Designing a minibinder against a PIN domain protein

A tryptophan on a helix lies at the heart of this site on a PIN domain-containing protein from Thermomonosporaceae, with a leucine, a glutamine and a phenylalanine close by. All the structures here are computed, as is every verdict on whether a mutation helps, harms or preserves binding.

The target: MIAGAVLDTSTIVAFGRGEPGAMLWVDQFDMKAQALLIPMTAMAEALTRLTRPAEAERALCLLEFGVAVDDGLDRENVRSVATAHLGAKIEITLGTAHAAHAARQRRWKVLTGDHALWTTAHPDVDAVPWAD

The starting binder, of 86 residues: SDDDDDDDLDPDEVAEYIDKSLKVLLKQAPKMLKHFDGFPDSLEITIKRLARRFNRAKKRVTDPEVVKKIKKLLKKARKYSAELQQ

Predicted starting complex, target first:
């Protein structure tokens, strides 16, 4: 069984901004060769929030890590992502829904800078906060 | 290549990043080890990298109290890392 974690939109944004918490956690996974699953919908969402080109470019560098798993939408998962969106207890984005589905499917944790979002929207998903 | 470009950066900003990174490491490492296995060696590597960046920048840092605070944080981080290796 491969060990890994899912990055949510908040983590991708924080990494793009160079926030020490996001940087620390990603760097530890890379050094330990533990997978970092990146929902491509969450990446797209993060890029809409990173208005500085240098920050957007840094966020995209996540895809260059050897441990990165870029997880796209396809015929096999698109319905499940929609179901995760519709099943959330509050309004969420498709990026968050995709992260929820990916985490459930693999039984992996989600790394997040927005733990409250996860406890409210998808309390069954094990979200680990890298920030206070 | 890693930290060679730090000489072109504002040393007070480098020091601020190192301070924040050490604080985050000390606060988050127990959580990281609770949820995931196998990080003591990688945490030690991170502490050594931060120490090297600090040593390169410290003579150029404006406020000596910032230098003193970071030295204390590095001592704490090294002690914590040594305890993990037992």
């Amino acid at each position: 069984m491969i060990a890994g974690a899912v990055l949510d939109t908040s983590t991708i944004v924080a990494f793009g901004r160079g926030e020490p918490g996001a940087m620390l956690w990603v760097d530890q996974f890379d050094m330990k060769a533990q997978a970092l699953l990146i929902p491509m919908t969450a990446m797209a969402e993060a890029l809409t929030r990173l208005t500085r080109p240098a920050e957007a470019e840094r966020a995209l560098c996540l895809l260059e890590f050897g441990v990165a798993v870029d997880d796209g939408l396809d015929r096999e998962n698109v319905r499940s992502v929609a179901t995760a969106h519709l099943g959330a207890k509050i309004e969420i984005t498709l990026g968050t829904a995709h992260a929820a589905h990916a985490a459930r499917q693999r039984r992996w944790k989600v790394l997040t800078g927005d733990h409250a979002l996860w406890t409210t929207a998808h309390p069954d998903v094990d979200a680990v906060p890298w920030a206070d | 290549s890693d930290d060679d470009d730090d000489d072109d950066l504002d040393p007070d900003e480098v020091a601020e990043y190192i301070d924040k990174s050490l604080k985050v490491l000390l606060k988050q490492a127990p959580k990281m080890l609770k949820h995931f296995d196998g990080f003591p060696d990688s945490l030690e590597i991170t502490i050594k990298r931060l120490a090297r960046r600090f040593n390169r920048a410290k003579k150029r840092v404006t406020d000596p109290e910032v230098v003193k605070k970071i030295k204390k944080l590095l001592k704490k981080a090294r002690k914590y890392s040594a305890e993990l290796q037992q």

Each step mutates the binder and is compared with the running best, initially this starting design.

The first step combines K31L, F36S and G38W. Binder K31 hydrogen-bonds to the backbone of target P129, F36 lies against target A5, W25, F29, K109 and L111, and G38 makes a backbone hydrogen bond to target K32. How should the variant rank in predicted binding? Far below the start. The serine loses its hold, and the tryptophan takes over part of that patch, apparently without making up for the combined changes.

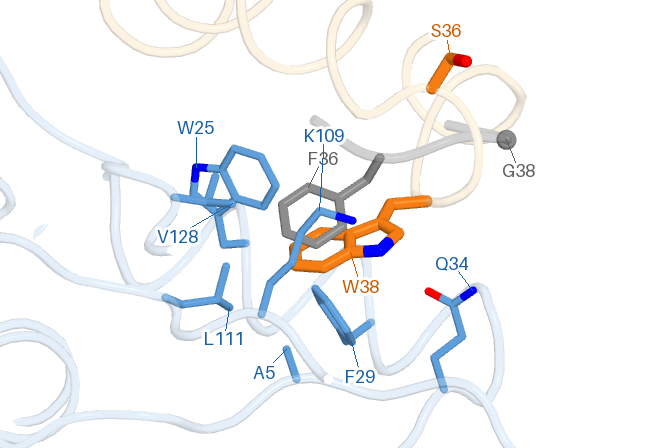
G38W and F36S near target W25, F29 and K109, with the old binder laid onto the new pose, old side chains gray, new ones orange and target residues blue. Each close-up shows one of several predicted models, with close polar atoms joined by dashes; the discussion ignores those that don't recur across predictions.

Next come D37V, F39R and L43D. Binder D37 hydrogen-bonds through its backbone to target Q34, while F39 and L43 both meet target Q28. Weaker or stronger in the prediction? Much weaker, and the variant cannot be placed reliably. Putting charges where hydrophobic side chains sat is a plausible cause.

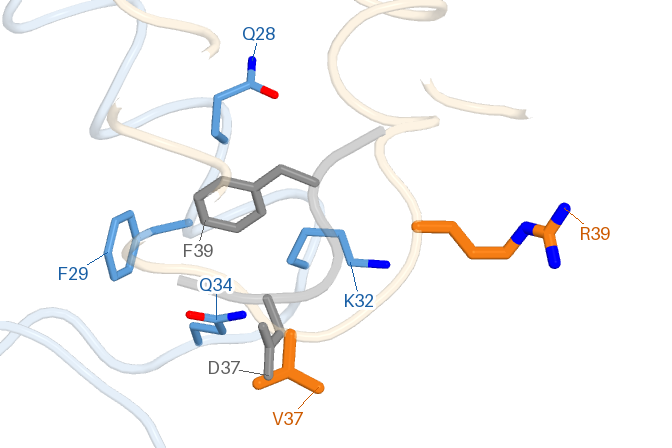
F39R and D37V near target Q28, F29, K32 and Q34, with the variant laid onto the earlier design's pose.

Consider Y17F, M32L and D37S. Binder Y17 rests on target P20, M32 spans target L24, W25 and Q28, and D37 bonds to target Q34. Keep or toss? Toss, as predicted binding worsens. The phenylalanine adds target M23, but the leucine misses target Q28 and the serine makes no lasting contact. Any of the mutations could be responsible.

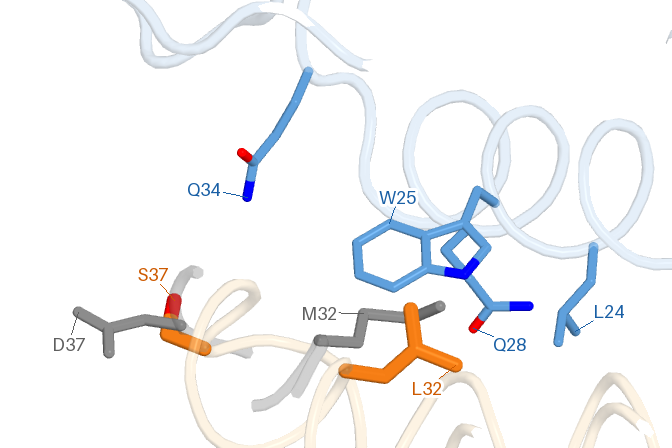
M32L and D37S with target L24, W25, Q28 and Q34.

L50F enlarges a residue on the binder's second helix that has no regular contact with the target. Does it impair binding? No, computed binding is about the same, and L50 stays. The ring makes no lasting contact either, which probably explains the tie.

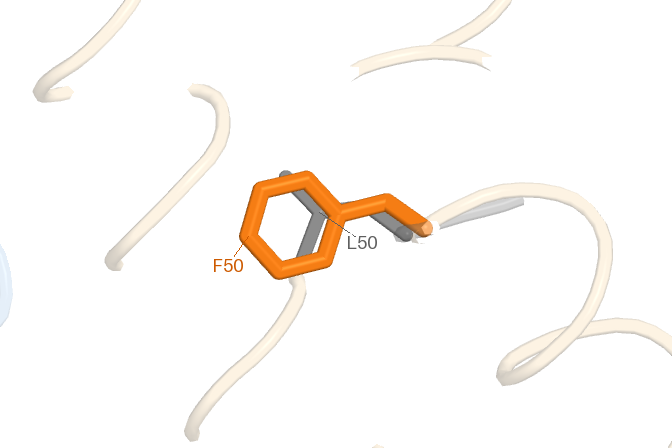
L50F, with no target residue near enough to draw.

F39L replaces a ring that touches target Q28, F29, K32 and Q34. True or false: it weakens predicted binding? False, it strengthens it, giving a new running best. The leucine keeps only target Q28, but binder Y17 gains a hydrogen bond to the backbone of target G18, and binder Q28 gains one to target W25. The smaller side chain may let the binder settle differently.

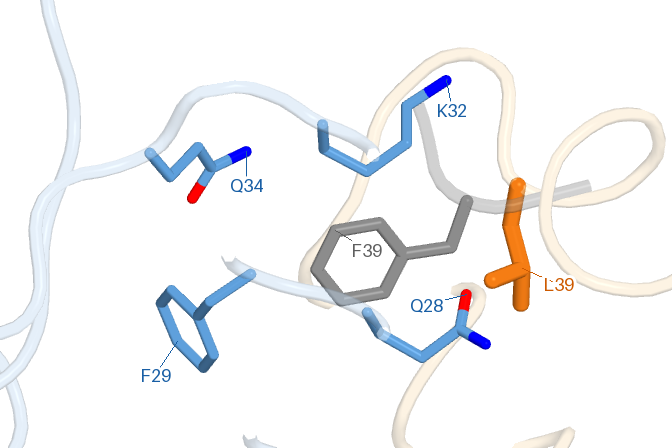
F39L with target Q28, F29, K32 and Q34.

Now K31L is tried alone. The lysine lies along target W25 and bonds to the backbone of target P129. Where should this variant rank? Far below the running best in predicted binding. The leucine touches target V128 and P129 instead, while binder Y17 loses its hydrogen bond and V24 its packing. A bulky, branched side chain may nudge the first helix out of place.

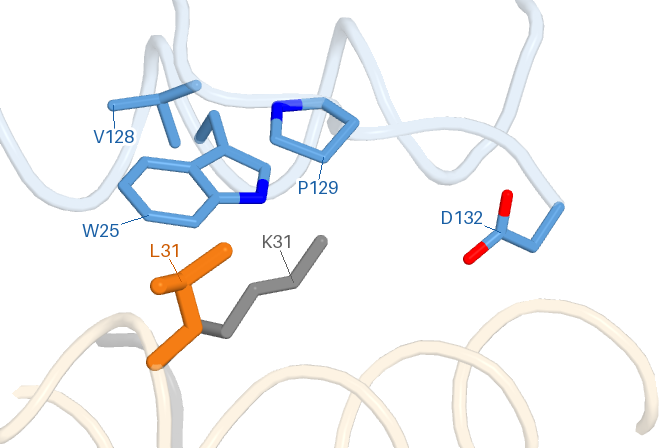
K31L with target W25, V128, P129 and D132.

The next step makes Y17L, K20E and V24A. Binder Y17 engages target G18 and P20, K20 grazes target P20, and V24 sits against target P20 and L24. Stronger or weaker? Weaker, by the computation. The leucine cannot form the tyrosine's hydrogen bond and the alanine falls short of target L24, so this end of the interface probably loosens.

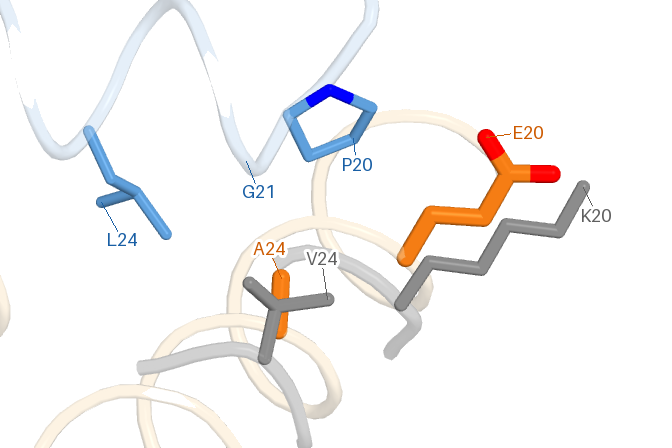
V24A and K20E with target P20, G21 and L24.

K31A trims the lysine that meets target W25 and P129 down to a methyl group. Keep or toss? Either, since predicted binding hardly moves, and the lysine stays. Alanine still touches target W25 but makes no hydrogen bond. That bond therefore seems dispensable, which points to shape as leucine's problem.

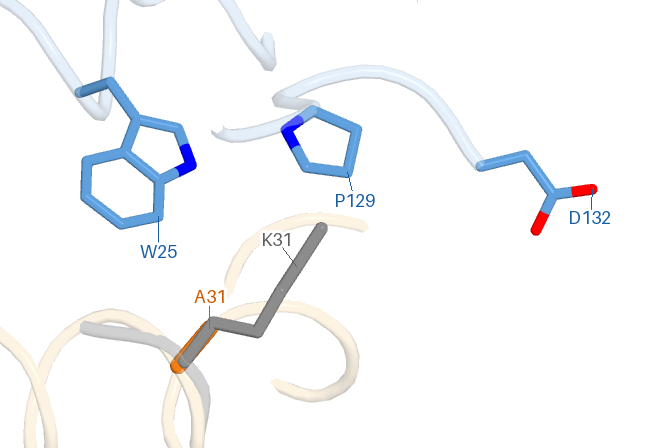
K31A with target W25, P129 and D132.

K31R puts a longer positive side chain in the same place beside target W25 and P129. Is binding impaired? No, it is predicted to remain intact, with no gain to carry forward. Arginine keeps the lysine's contacts and adds target V128 and a salt bridge to target D132. Exposed salt bridges often earn little, since water competes for both charges.

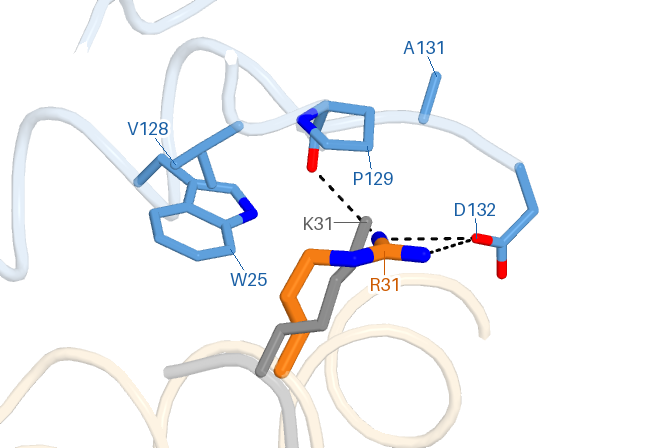
K31R with target W25, V128, P129 and D132.

Take V24T, D63N and V66T together. Of these binder residues, only V24 regularly touches the target, at P20 and L24. True or false: the binder weakens? False, its modelled binding barely shifts, and the running best stands. Threonine keeps the same contacts, probably because it is shaped like valine, and the other positions remain off the interface.

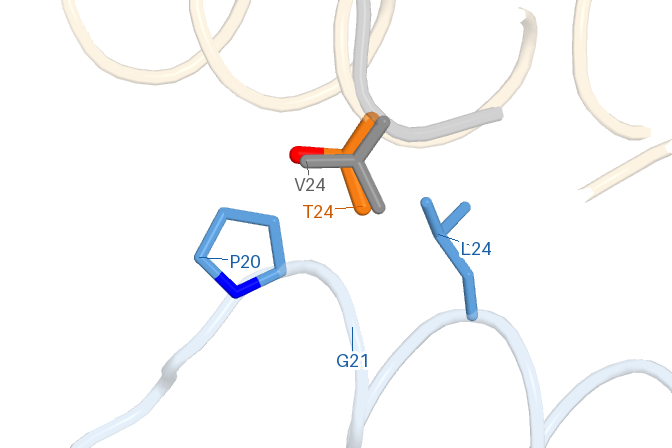
V24T with target P20, G21 and L24.

Then come H35F, L39F and E65K. Binder H35 sits against target W25 and F29 and hydrogen-bonds to target Q34 and K109, L39 touches target Q28, and E65 is off the interface. How should this variant rank? Above the running best in predicted binding, so all three mutations go forward. Binder F35 packs against target W25, F29 and K109, while the restored F39 meets only target Q28. A nonpolar ring plausibly suits the aromatic patch better than histidine, though no variant isolates that mutation.

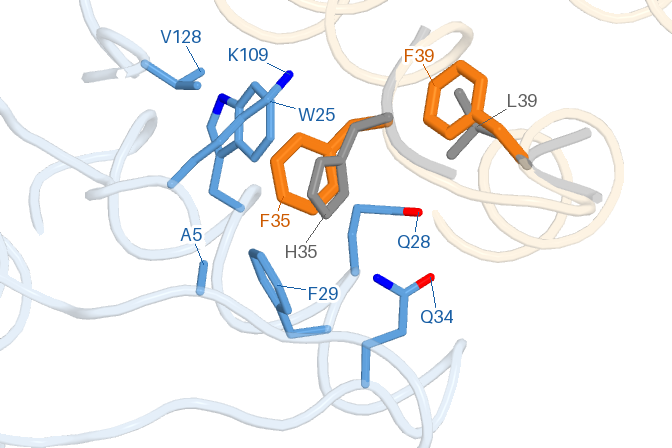
H35F and L39F with target W25, Q28, F29 and K109.

T46I removes a hydroxyl at a position that hydrogen-bonds to target Q28. Weaker or stronger? The prediction is weaker. Isoleucine touches target M31 instead, and binder Y17 and G38 lose their hydrogen bonds too. The target's glutamine seems to favor a polar partner here.

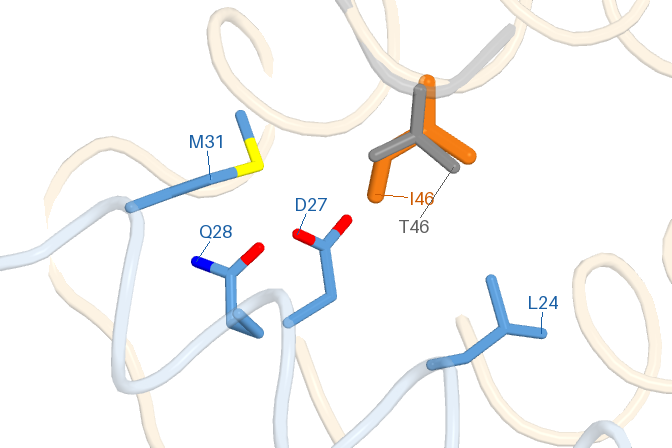
T46I with target D27, Q28 and M31.

Now try K20Q, S21V and K27Y. Binder K20 and S21 only brush the area around target P20, and K27 lies against target D132. Keep or toss? Toss, because computed binding declines. The valine fits more closely against target P20 and L24, and the tyrosine still meets target D132. Losing positive charge near that aspartate might matter, but the contacts give no clear explanation.

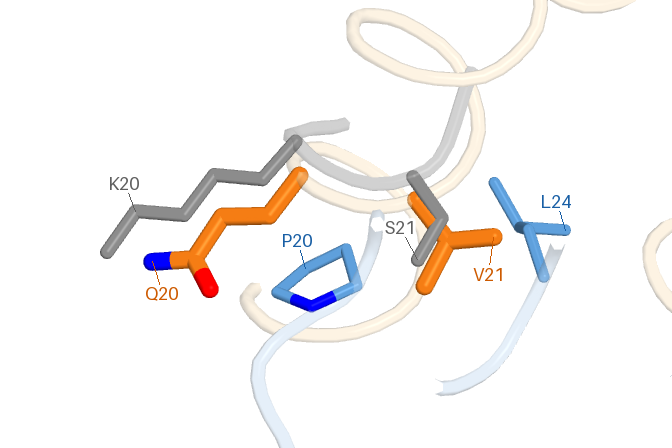
S21V and K20Q with target P20 and L24.

F36M replaces the binder loop's ring, which now touches target W25, Q28, F29, K32 and Q34. Does it impair predicted binding? Yes, severely. Methionine misses target K32 and Q34, and binder Q28 loses its hold on target W25 and W130. The broad, rigid ring probably anchors the binder in a way a flexible chain cannot.

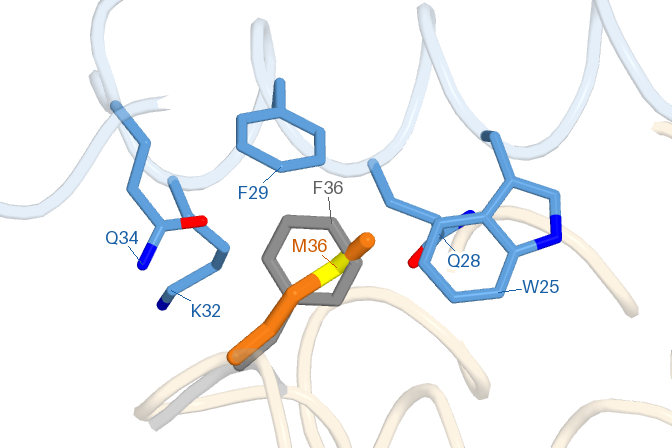
F36M with target W25, Q28, F29, K32 and Q34.

Another step joins Y17I, L25F and M32K. Binder Y17 meets target G18 and P20, L25 touches target L24, and M32 covers target L24, W25 and Q28. True or false: binding is expected to weaken? True, and by a wide margin, with no dependable pose emerging. A charge against the target's leucine and tryptophan could be costly, although the other mutations may share the blame.

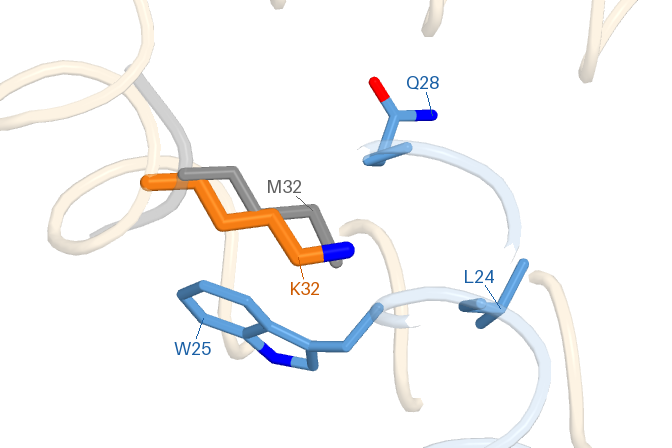
M32K near target L24, W25 and Q28, with the variant laid onto the earlier design's pose.

L50F returns on the current running best, where the leucine still has no regular target contact. How should it rank here? About level in predicted binding, so L50 remains. The ring now reaches target L24, but that contact seems to add little.

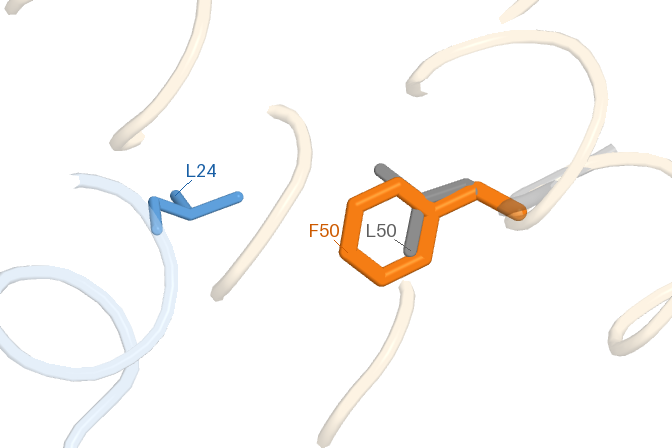
L50F with target L24.

Consider S21H, M32H and F39V. Binder S21 skims target P20 and L24, M32 lies across target L24, W25 and Q28, and F39 touches target Q28. Weaker or stronger? Far weaker, as modelled. Binder H21 reaches target P20 and M23, but H32 loses target L24, V39 loses target Q28, and Y17 comes away from its partners. Thinner packing at the center is a likely contributor.

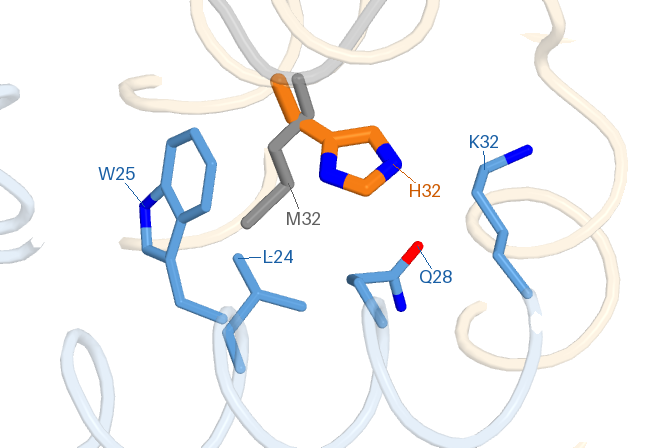
M32H with target L24, W25, Q28 and K32.

F35M exchanges the ring lying against target W25, F29 and K109 for a flexible chain. Keep or toss? Either, for predicted binding is essentially unchanged, and F35 stays. Methionine touches the same residues, suggesting that this position needs hydrophobic bulk more than an aromatic ring.

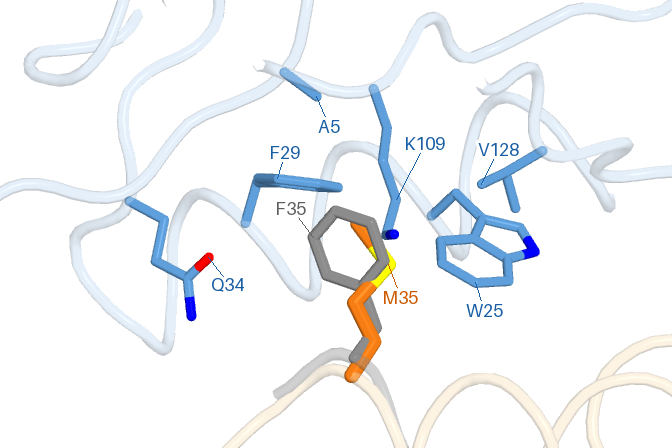
F35M with target W25, F29 and K109.

The best design overall comes from the step with H35F, L39F and E65K. Since position 39 is back to phenylalanine, it differs from the start only by H35F and E65K. It is predicted to bind far better than the start, with a confidently modelled interface.

Its sequence: SDDDDDDDLDPDEVAEYIDKSLKVLLKQAPKMLKFFDGFPDSLEITIKRLARRFNRAKKRVTDPKVVKKIKKLLKKARKYSAELQQ

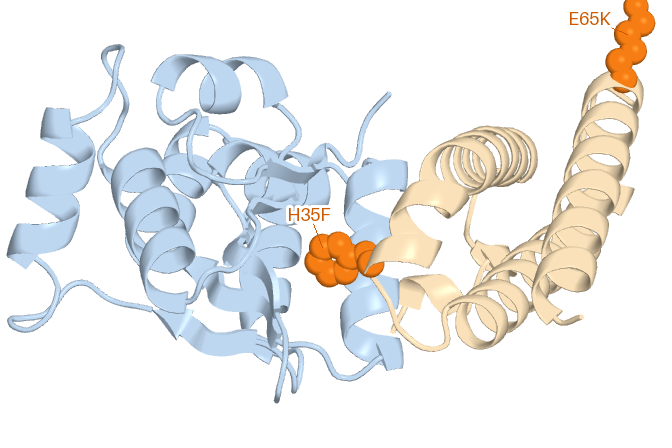
The whole final complex, with the target pale blue, the binder pale orange and side chains that differ from the start as orange spheres.

The predictions favor hydrophobic cover for target L24, W25 and F29. On the binder, that means phenylalanine at 36, phenylalanine or methionine at 35, and probably methionine at 32, which was only ever changed alongside other residues. Leucine or phenylalanine at 39 can serve, depending on the neighbors. Around this core, the favored design offers T46 and S42 as hydrogen-bond partners for target Q28, binder Q28 for target W25, and R49 as a counter-charge for target D27. At the far end, it sets Y17 against target G18 and P20, with valine or threonine at 24.

The predictions argue against leucine at binder position 31, where lysine, arginine and alanine do about equally well, and against methionine at 36 or isoleucine at 46. Charges at 32, 39 and 43 also look risky, though they were tried only in combinations. Extra contacts at the rim, as from R31 or F50, bring no predicted gain.